User: The target is a DUF488 family protein from Actinomycetes: MGAVIKRVYDEASEADGFRVLVDRLWPRGVSRDRAAIDLWLKDVAPSPDLRIRWHVGSEGWDDFVEDYRGELASNPAVDELRMLHVEHPLLTLVYASRDTERNHAVILQEFLDRSEGAPRTVADDNSESSVDQQA
The starting antibody Fv, numbered sequentially along each chain, is: VH: QVQLVQSGAEVKKPGSSVKVSCKASGYTFTVYSISWVRQAPGQGLEYLGYILAFNGNTNYNDKFKGRVTITADKSTSTAYMELSSLRSEDTAVYYCARSVGATTLISLDVWGQGTMVTVSS VL: DVVMTQSPLSLPVTLGQPASISCRSSQSVLGFFYQSFVYWFQQRPGQSPRRLIYKNPFRSSGVPDRFSGSGSGTDFTLKISRVEAEDVGVYYCMQGLQSPPTFGQGTKLEIK

The two are predicted to dock like this:
Amino acid sequence: MGAVIKRVYDEASEADGFRVLVDRLWPRGVSRDRAAIDLWLKDVAPSPDLRIRWHVGSEGWDDFVEDYRGELASNPAVDELRMLHVEHPLLTLVYASRDTERNHAVILQEFLDRSEGAPRTVADDNSESSVDQQA
Amino acid sequence: QVQLVQSGAEVKKPGSSVKVSCKASGYTFTVYSISWVRQAPGQGLEYLGYILAFNGNTNYNDKFKGRVTITADKSTSTAYMELSSLRSEDTAVYYCARSVGATTLISLDVWGQGTMVTVSS
Amino acid sequence: DVVMTQSPLSLPVTLGQPASISCRSSQSVLGFFYQSFVYWFQQRPGQSPRRLIYKNPFRSSGVPDRFSGSGSGTDFTLKISRVEAEDVGVYYCMQGLQSPPTFGQGTKLEIK
């Protein structure tokens, strides 16, 4: 039973279980009461630099995915999410992005699933971009 | 439809134990917690503890720690509460109730019908 | 343990009139993100409790909109905008922030 994702602007439901906000910034136009957030885990969100590069469009989606997965691989906040999921089988990752298909919460959900033994699919790209080493 | 159905009324002597069952249906048993709450005749509600069947984790009200044991059987979707060293003040209706999680998610959204336990000599 | 104190303990109400039940906690029941860990239950005569409000002020599914919760911090109120005959029973508040969860003493609502 993997974690689910849900936009903060969609109506909260008790069936969401433990609701974790995974954005670095608090969502605009949402009071804490209406968001129904149990924990704000901002440290699991993309780093400020990565978020800015994605937001301003200087980084494409495939590069963003690779960079964020790289951040998650050594991020202690991921361990905190795994512990929460053991305690709360119903776990919802809450995010603000309007793009429901291309956002960091999708990547985080998939990252958590792989660590729970989810098999890698053939539909995962067979090629990986080389990491650009230029500073 | 979500249901919690409890075992029938029991009459017990002081010093003995009672074990009450709570059979769940209409939802995925392992992802919700089961709490136990009691109500002495003419009195209010008192929380005993919970179990989360997913991992078997329990938490007990310290007032009853050492006398209460809460277990779950995933194969039958049934939770159990056993109260030992019974006293006359343990006479109460015992309820099971479920919640969407543990700790701060204990919210008691669905209740069983209650089980009367009478402790008398 | 957090003490939940209800007022009044007995509440006679005329059919069709509003009712208000107060619950005060001995310490704050707001979570770190200002969520209220307060719940309201109705127990009709001879029945199990039924949850009306969870994490005040959210109404449980199937609960009529004449029931509403309000308040924050240590002071909470359950309101019934127009009392109906089926509302007779005992009402309990509960806090769920501090272990163990604790209930108020109950408020008996009667039609006078």

Model: All structures and binding outcomes here are computed estimates, not measurements.

User: Is binding diminished by heavy Phe54Leu?

Model: No, it is predicted to be enhanced. Both side chains at this CDR-H2 position rest against target Pro89, in a loop. The smaller leucine may fit the proline ring more comfortably. This becomes the best design so far.

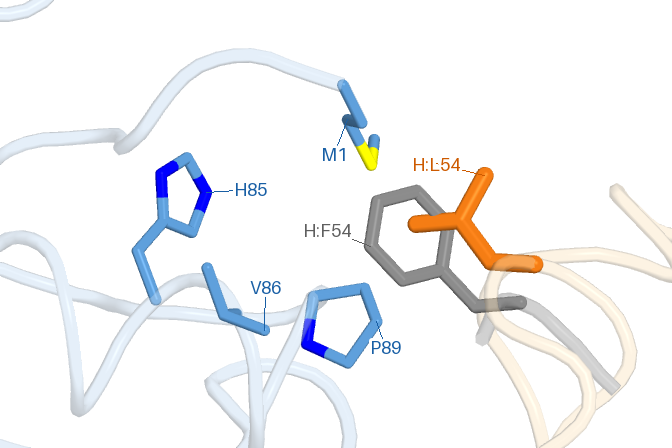
Heavy Phe54Leu, with the old side chain gray, the new one orange, and target residues including Val86 and Pro89 blue. Dashes in these pictures mark polar contacts in a single prediction; a bond that most other predictions lack is treated as absent in the text.

User: In what direction, if any, would adding heavy Leu54Met and light Tyr54Asn move binding?

Model: Sharply downward, by prediction. Heavy Leu54 meets target Pro89 and light Tyr54, a framework residue, meets target Glu14, but the variant cannot be placed reliably. Either mutation could be responsible, and neither is kept.

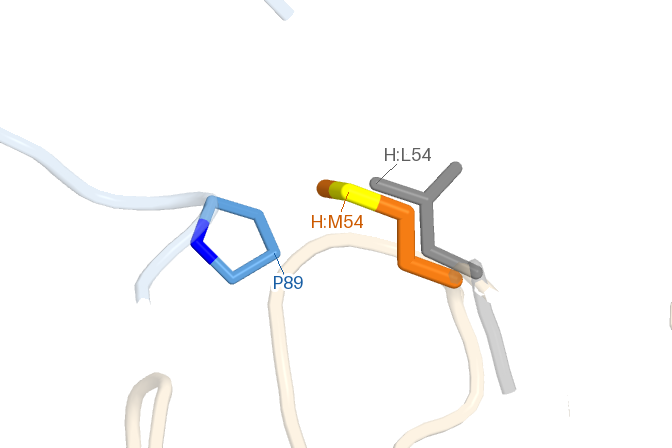
Heavy Leu54Met beside target Pro89, overlaid on the earlier pose.

User: Where does light Phe32Tyr stand relative to the best design so far?

Model: About level in predicted binding. Neither ring at this CDR-L1 position holds a steady target contact, so the added hydroxyl seems to have no partner. Phenylalanine stays.

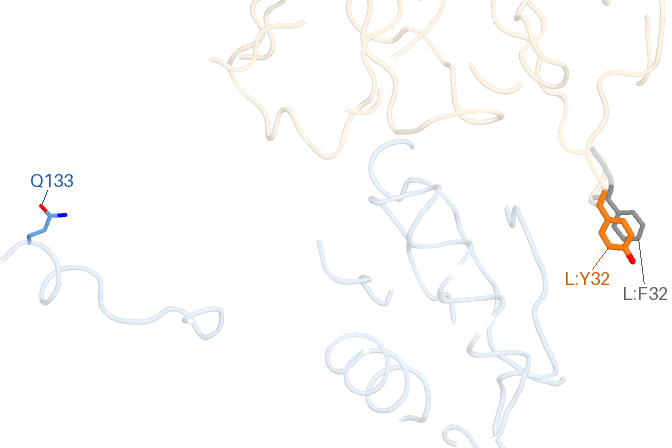
Light Phe32Tyr with target Gln133.

User: Does light Phe33Asp diminish binding?

Model: Yes, predicted binding falls greatly. This CDR-L1 phenylalanine lies against target Arg32, Asp38, Leu39 and Trp40, whereas aspartate leaves no convincing complex. It removes a broad nonpolar surface and may repel target Asp38, so phenylalanine stays.

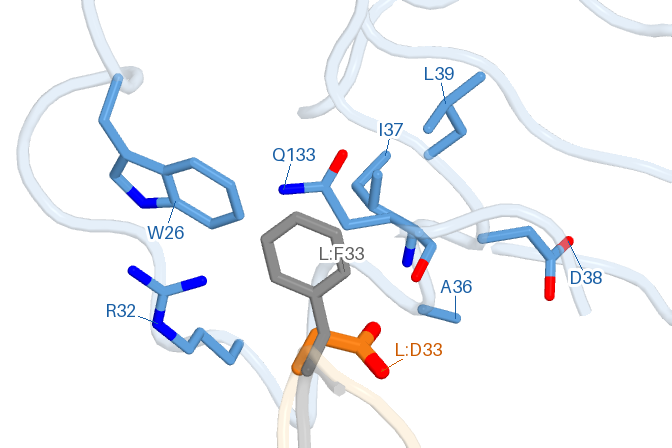
Light Phe33Asp on the earlier pose, with target Trp26, Arg32, Asp38 and Leu39.

User: Which way would heavy Ala102Leu move binding?

Model: Far downward in the prediction. This CDR-H3 alanine only grazes target Glu87 and His88, and with leucine the antibody's placement becomes uncertain. There may be room for only a small side chain here. Alanine is retained.

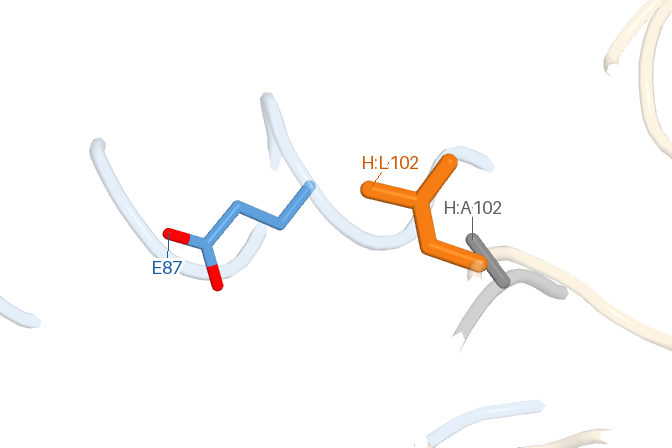
Heavy Ala102Leu with target Glu87.

User: How does heavy Thr103Arg compare with the best design so far?

Model: It falls behind in predicted binding and is dropped. The CDR-H3 threonine brushes target His88, while arginine forms a salt bridge with target Glu87. That apparent gain does not explain the decline; confining a long, charged side chain may cost more than the bridge returns.

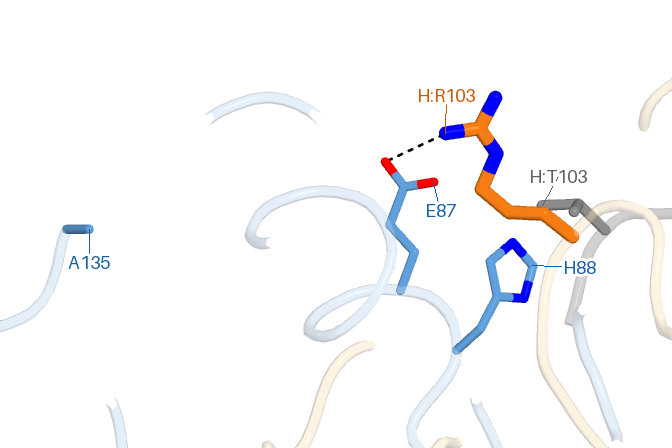
Heavy Thr103Arg with target Glu87 and His88.

User: Is binding diminished by heavy Val100Tyr together with heavy Leu105Glu?

Model: Yes, a large loss is predicted. In CDR-H3, Val100 touches target Glu14, and Leu105 covers target Gly17, Phe18 and His88. The variant has no dependable pose. Added bulk at the first position or charge at the second could be the cause, and both mutations are discarded.

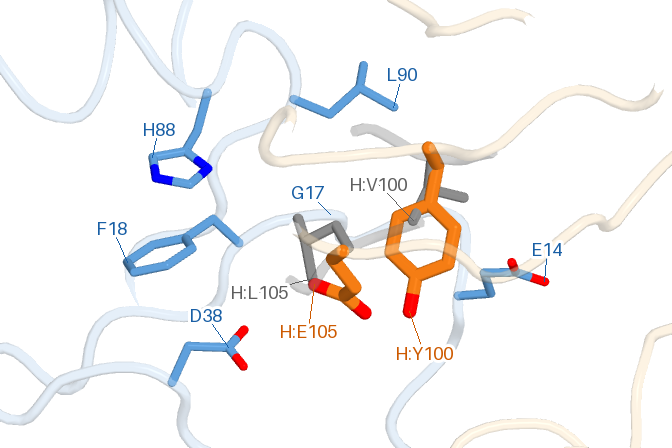
Heavy Val100Tyr and Leu105Glu with target Glu14, Gly17, Phe18 and His88.

User: In what direction, if any, would heavy Asn55Val move binding?

Model: It is expected to stay about where it is. This CDR-H2 position trades a hydrogen bond to the backbone of target Val86 for packing against the same residue, and light Phe33 gains contact with target Trp26. The changes may offset each other. Asparagine stays.

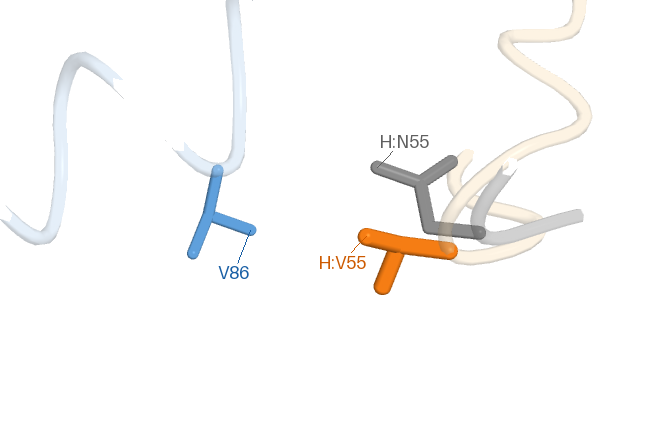
Heavy Asn55Val with target Val86.

User: Where does a design with heavy Leu52Ile and heavy Val100Trp stand?

Model: Far behind the best design so far in predicted binding. Heavy Leu52, in CDR-H2, sits against target Pro89 and heavy Val100 against target Glu14, but the variant finds no clear docking arrangement. Both designs with a large aromatic at heavy position 100 fare badly, which suggests crowding, though each carries a second mutation. The pair is dropped.

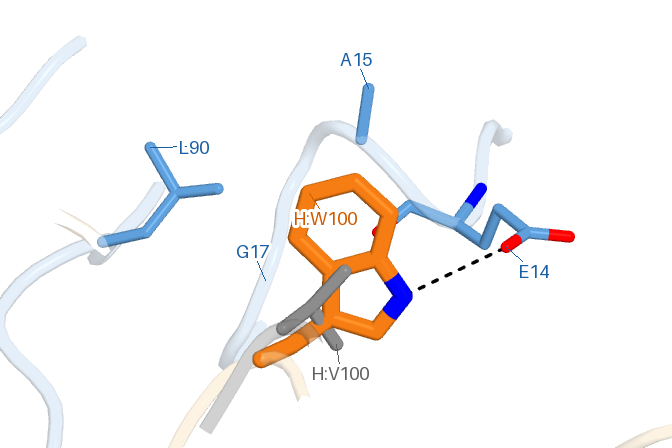
Heavy Val100Trp with target Glu14, Ala15, Gly17 and Leu90.

User: Is binding diminished by light Tyr54Arg?

Model: Yes, severely, according to the prediction. Arginine might seem a natural partner for target Glu14, on which the tyrosine rests, yet no reliable complex results. The flat ring may matter more than an opposite charge, especially as light Arg51 already pairs with that glutamate. Tyrosine stays.

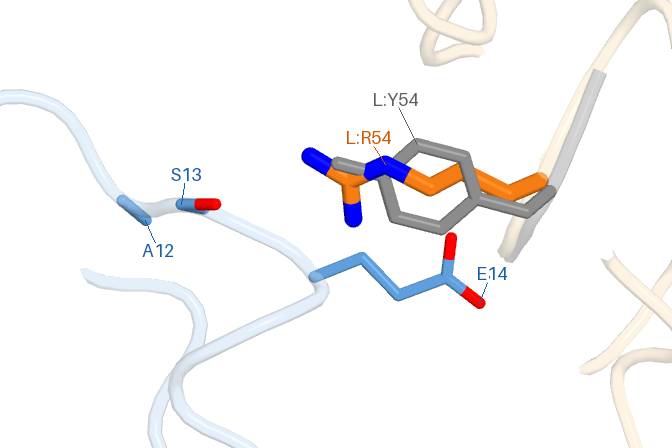
Light Tyr54Arg on the earlier pose, with target Ala12, Ser13 and Glu14.

User: Which way would light Tyr54Asp move binding?

Model: Steeply downward, as modelled. The ring that meets target Glu14 is gone, and the binding arrangement is unresolved. Charge repulsion could contribute, but since arginine also fares badly, lost packing is the simpler inference. Aspartate is not kept.

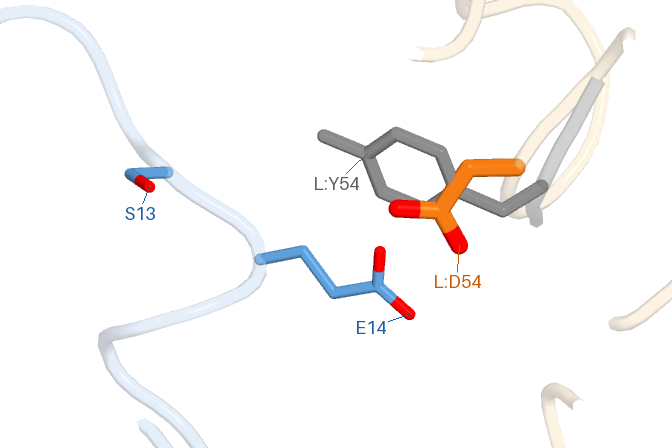
Light Tyr54Asp on the earlier pose, with target Ser13 and Glu14.

User: Where does heavy Leu105Gln stand against the best design so far?

Model: Behind it in predicted binding. Leucine nestles against target Gly17, Phe18 and His88, whereas glutamine only skims target Phe18 and Asp38. Heavy Ala102 settles onto target His88, apparently without making up the loss. This patch seems to prefer a nonpolar side chain, and leucine stays.

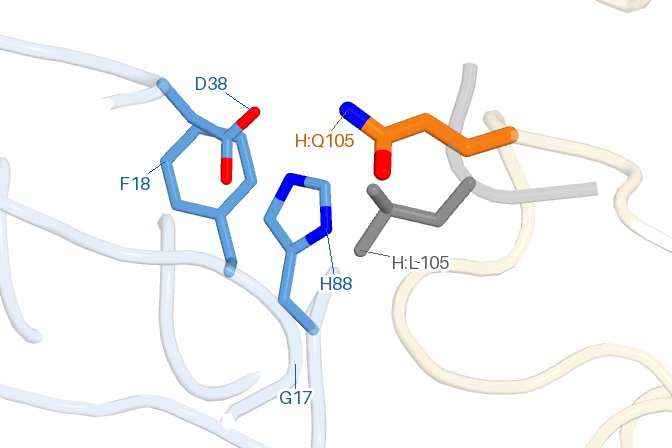
Heavy Leu105Gln with target Gly17, Phe18, Asp38 and His88.

User: Do heavy Asn57Leu and light Phe32Tyr together diminish binding?

Model: No, they are predicted to enhance it. Neither original residue has a steady target contact, but now heavy Leu57, in CDR-H2, leans on target Glu87 and light Tyr32 on target Leu39. Target Glu87 also gains a backbone-to-backbone hydrogen bond with heavy Ala102 and a hydrogen bond with heavy Thr103. Light Phe33 gives up target Asp38 and reaches target Trp26.

Since light Phe32Tyr alone makes little difference, the gain probably comes from the leucine or from the combination. Both are carried forward in the new best design so far.

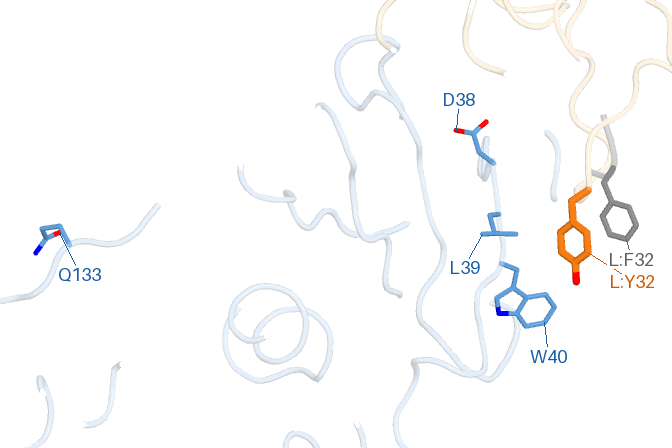
Light Phe32Tyr with target Asp38, Leu39 and Trp40.

User: In what direction, if any, would light Tyr54Thr move binding from there?

Model: Far downward, by prediction. Tyrosine still lies against target Glu14, and threonine leaves the complex poorly defined. Positive, negative and neutral replacements all fare badly, which points to the ring's size and shape. Tyrosine is retained.

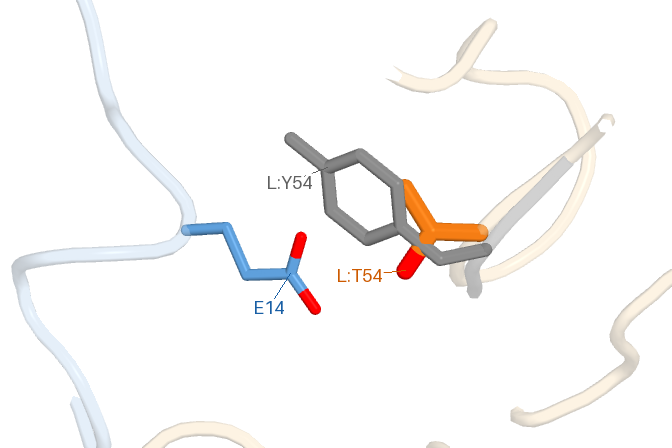
Light Tyr54Thr on the earlier pose, with target Glu14.

User: Where does light Phe37Tyr stand relative to the best design so far?

Model: Ahead of it in predicted binding. This CDR-L1 phenylalanine hardly reaches target Asp38, while tyrosine hydrogen-bonds to it, plausibly because its hydroxyl spans the gap while the ring is preserved. Heavy Thr103 also gains packing against target Glu87 and a hydrogen bond to target His88. Light Gln35 exchanges a hydrogen bond to the backbone of target Asp38 for contact with target Ala36. The mutation is kept.

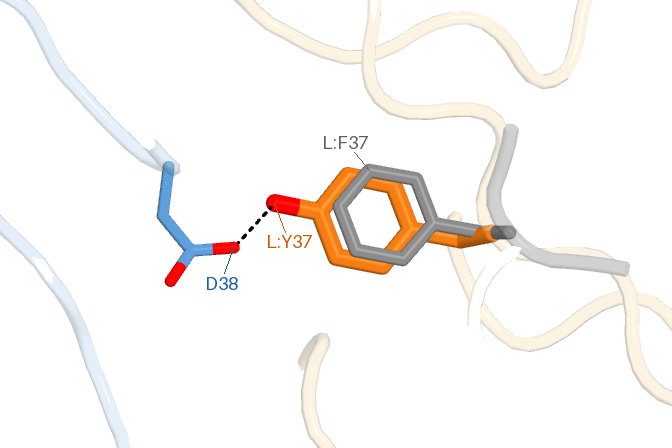
Light Phe37Tyr with target Asp38.

User: Is binding diminished by heavy Leu105Pro?

Model: Yes, a large drop is predicted. Leucine's packing against target Gly17, Phe18 and His88 shrinks to a faint touch on His88. Heavy Leu52 and Leu57 also lose target Glu87, and heavy Asn55 loses its hydrogen bond to target Val86. Proline may reshape CDR-H3 and shift the neighboring loop off the target. Leucine stays.

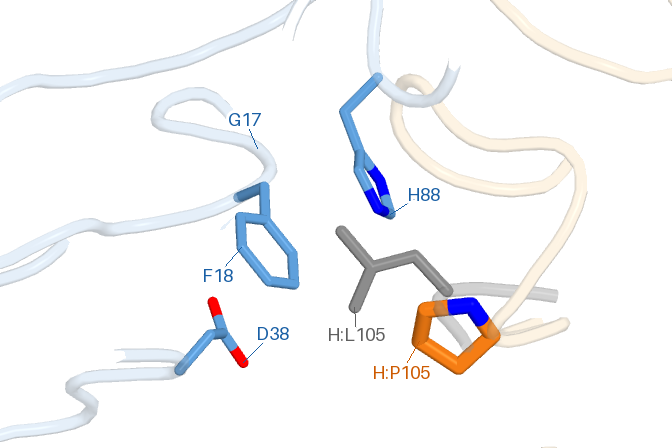
Heavy Leu105Pro with target Gly17, Phe18, Asp38 and His88.

User: Which design is best overall?

Model: The one carrying heavy Phe54Leu and Asn57Leu with light Phe32Tyr and Phe37Tyr. It is predicted to bind far better than the start, with moderate confidence in the modelled interface. Its sequence is: VH: QVQLVQSGAEVKKPGSSVKVSCKASGYTFTVYSISWVRQAPGQGLEYLGYILALNGLTNYNDKFKGRVTITADKSTSTAYMELSSLRSEDTAVYYCARSVGATTLISLDVWGQGTMVTVSS VL: DVVMTQSPLSLPVTLGQPASISCRSSQSVLGYFYQSYVYWFQQRPGQSPRRLIYKNPFRSSGVPDRFSGSGSGTDFTLKISRVEAEDVGVYYCMQGLQSPPTFGQGTKLEIK

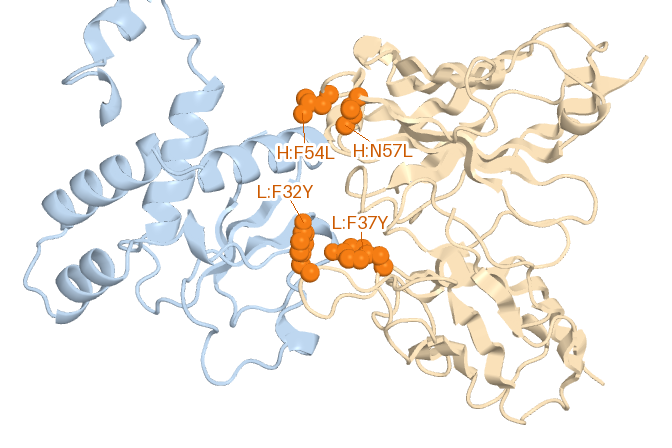
The whole final complex, with the target pale blue, the binder pale orange and side chains that differ from the start as orange spheres.

User: What does this target want from a binder?

Model: On the heavy chain, the predictions favor medium-sized nonpolar side chains: Leu54 against target Pro89, Leu105 over target Gly17, Phe18 and His88, and probably Leu57 against target Glu87. Compact heavy Ala102 and Thr103 supply hydrogen bonds to that same glutamate.

On the light chain, they favor aromatic rings: Phe33 against target Trp26, Arg32 and Trp40, Tyr54 against target Glu14, and Tyr37 hydrogen-bonded to target Asp38. Light Arg51 and Lys55 form salt bridges with those two acidic residues, though no mutation tests their contribution.

The predictions argue against replacing the rings of light Phe33 or Tyr54 with polar or charged side chains, enlarging heavy Ala102 or Thr103, and putting a polar residue or proline at heavy position 105. Less certainly, they disfavor large aromatics at heavy position 100. Although the site is rich in acidic residues, close fit appears to serve it better than added positive charge.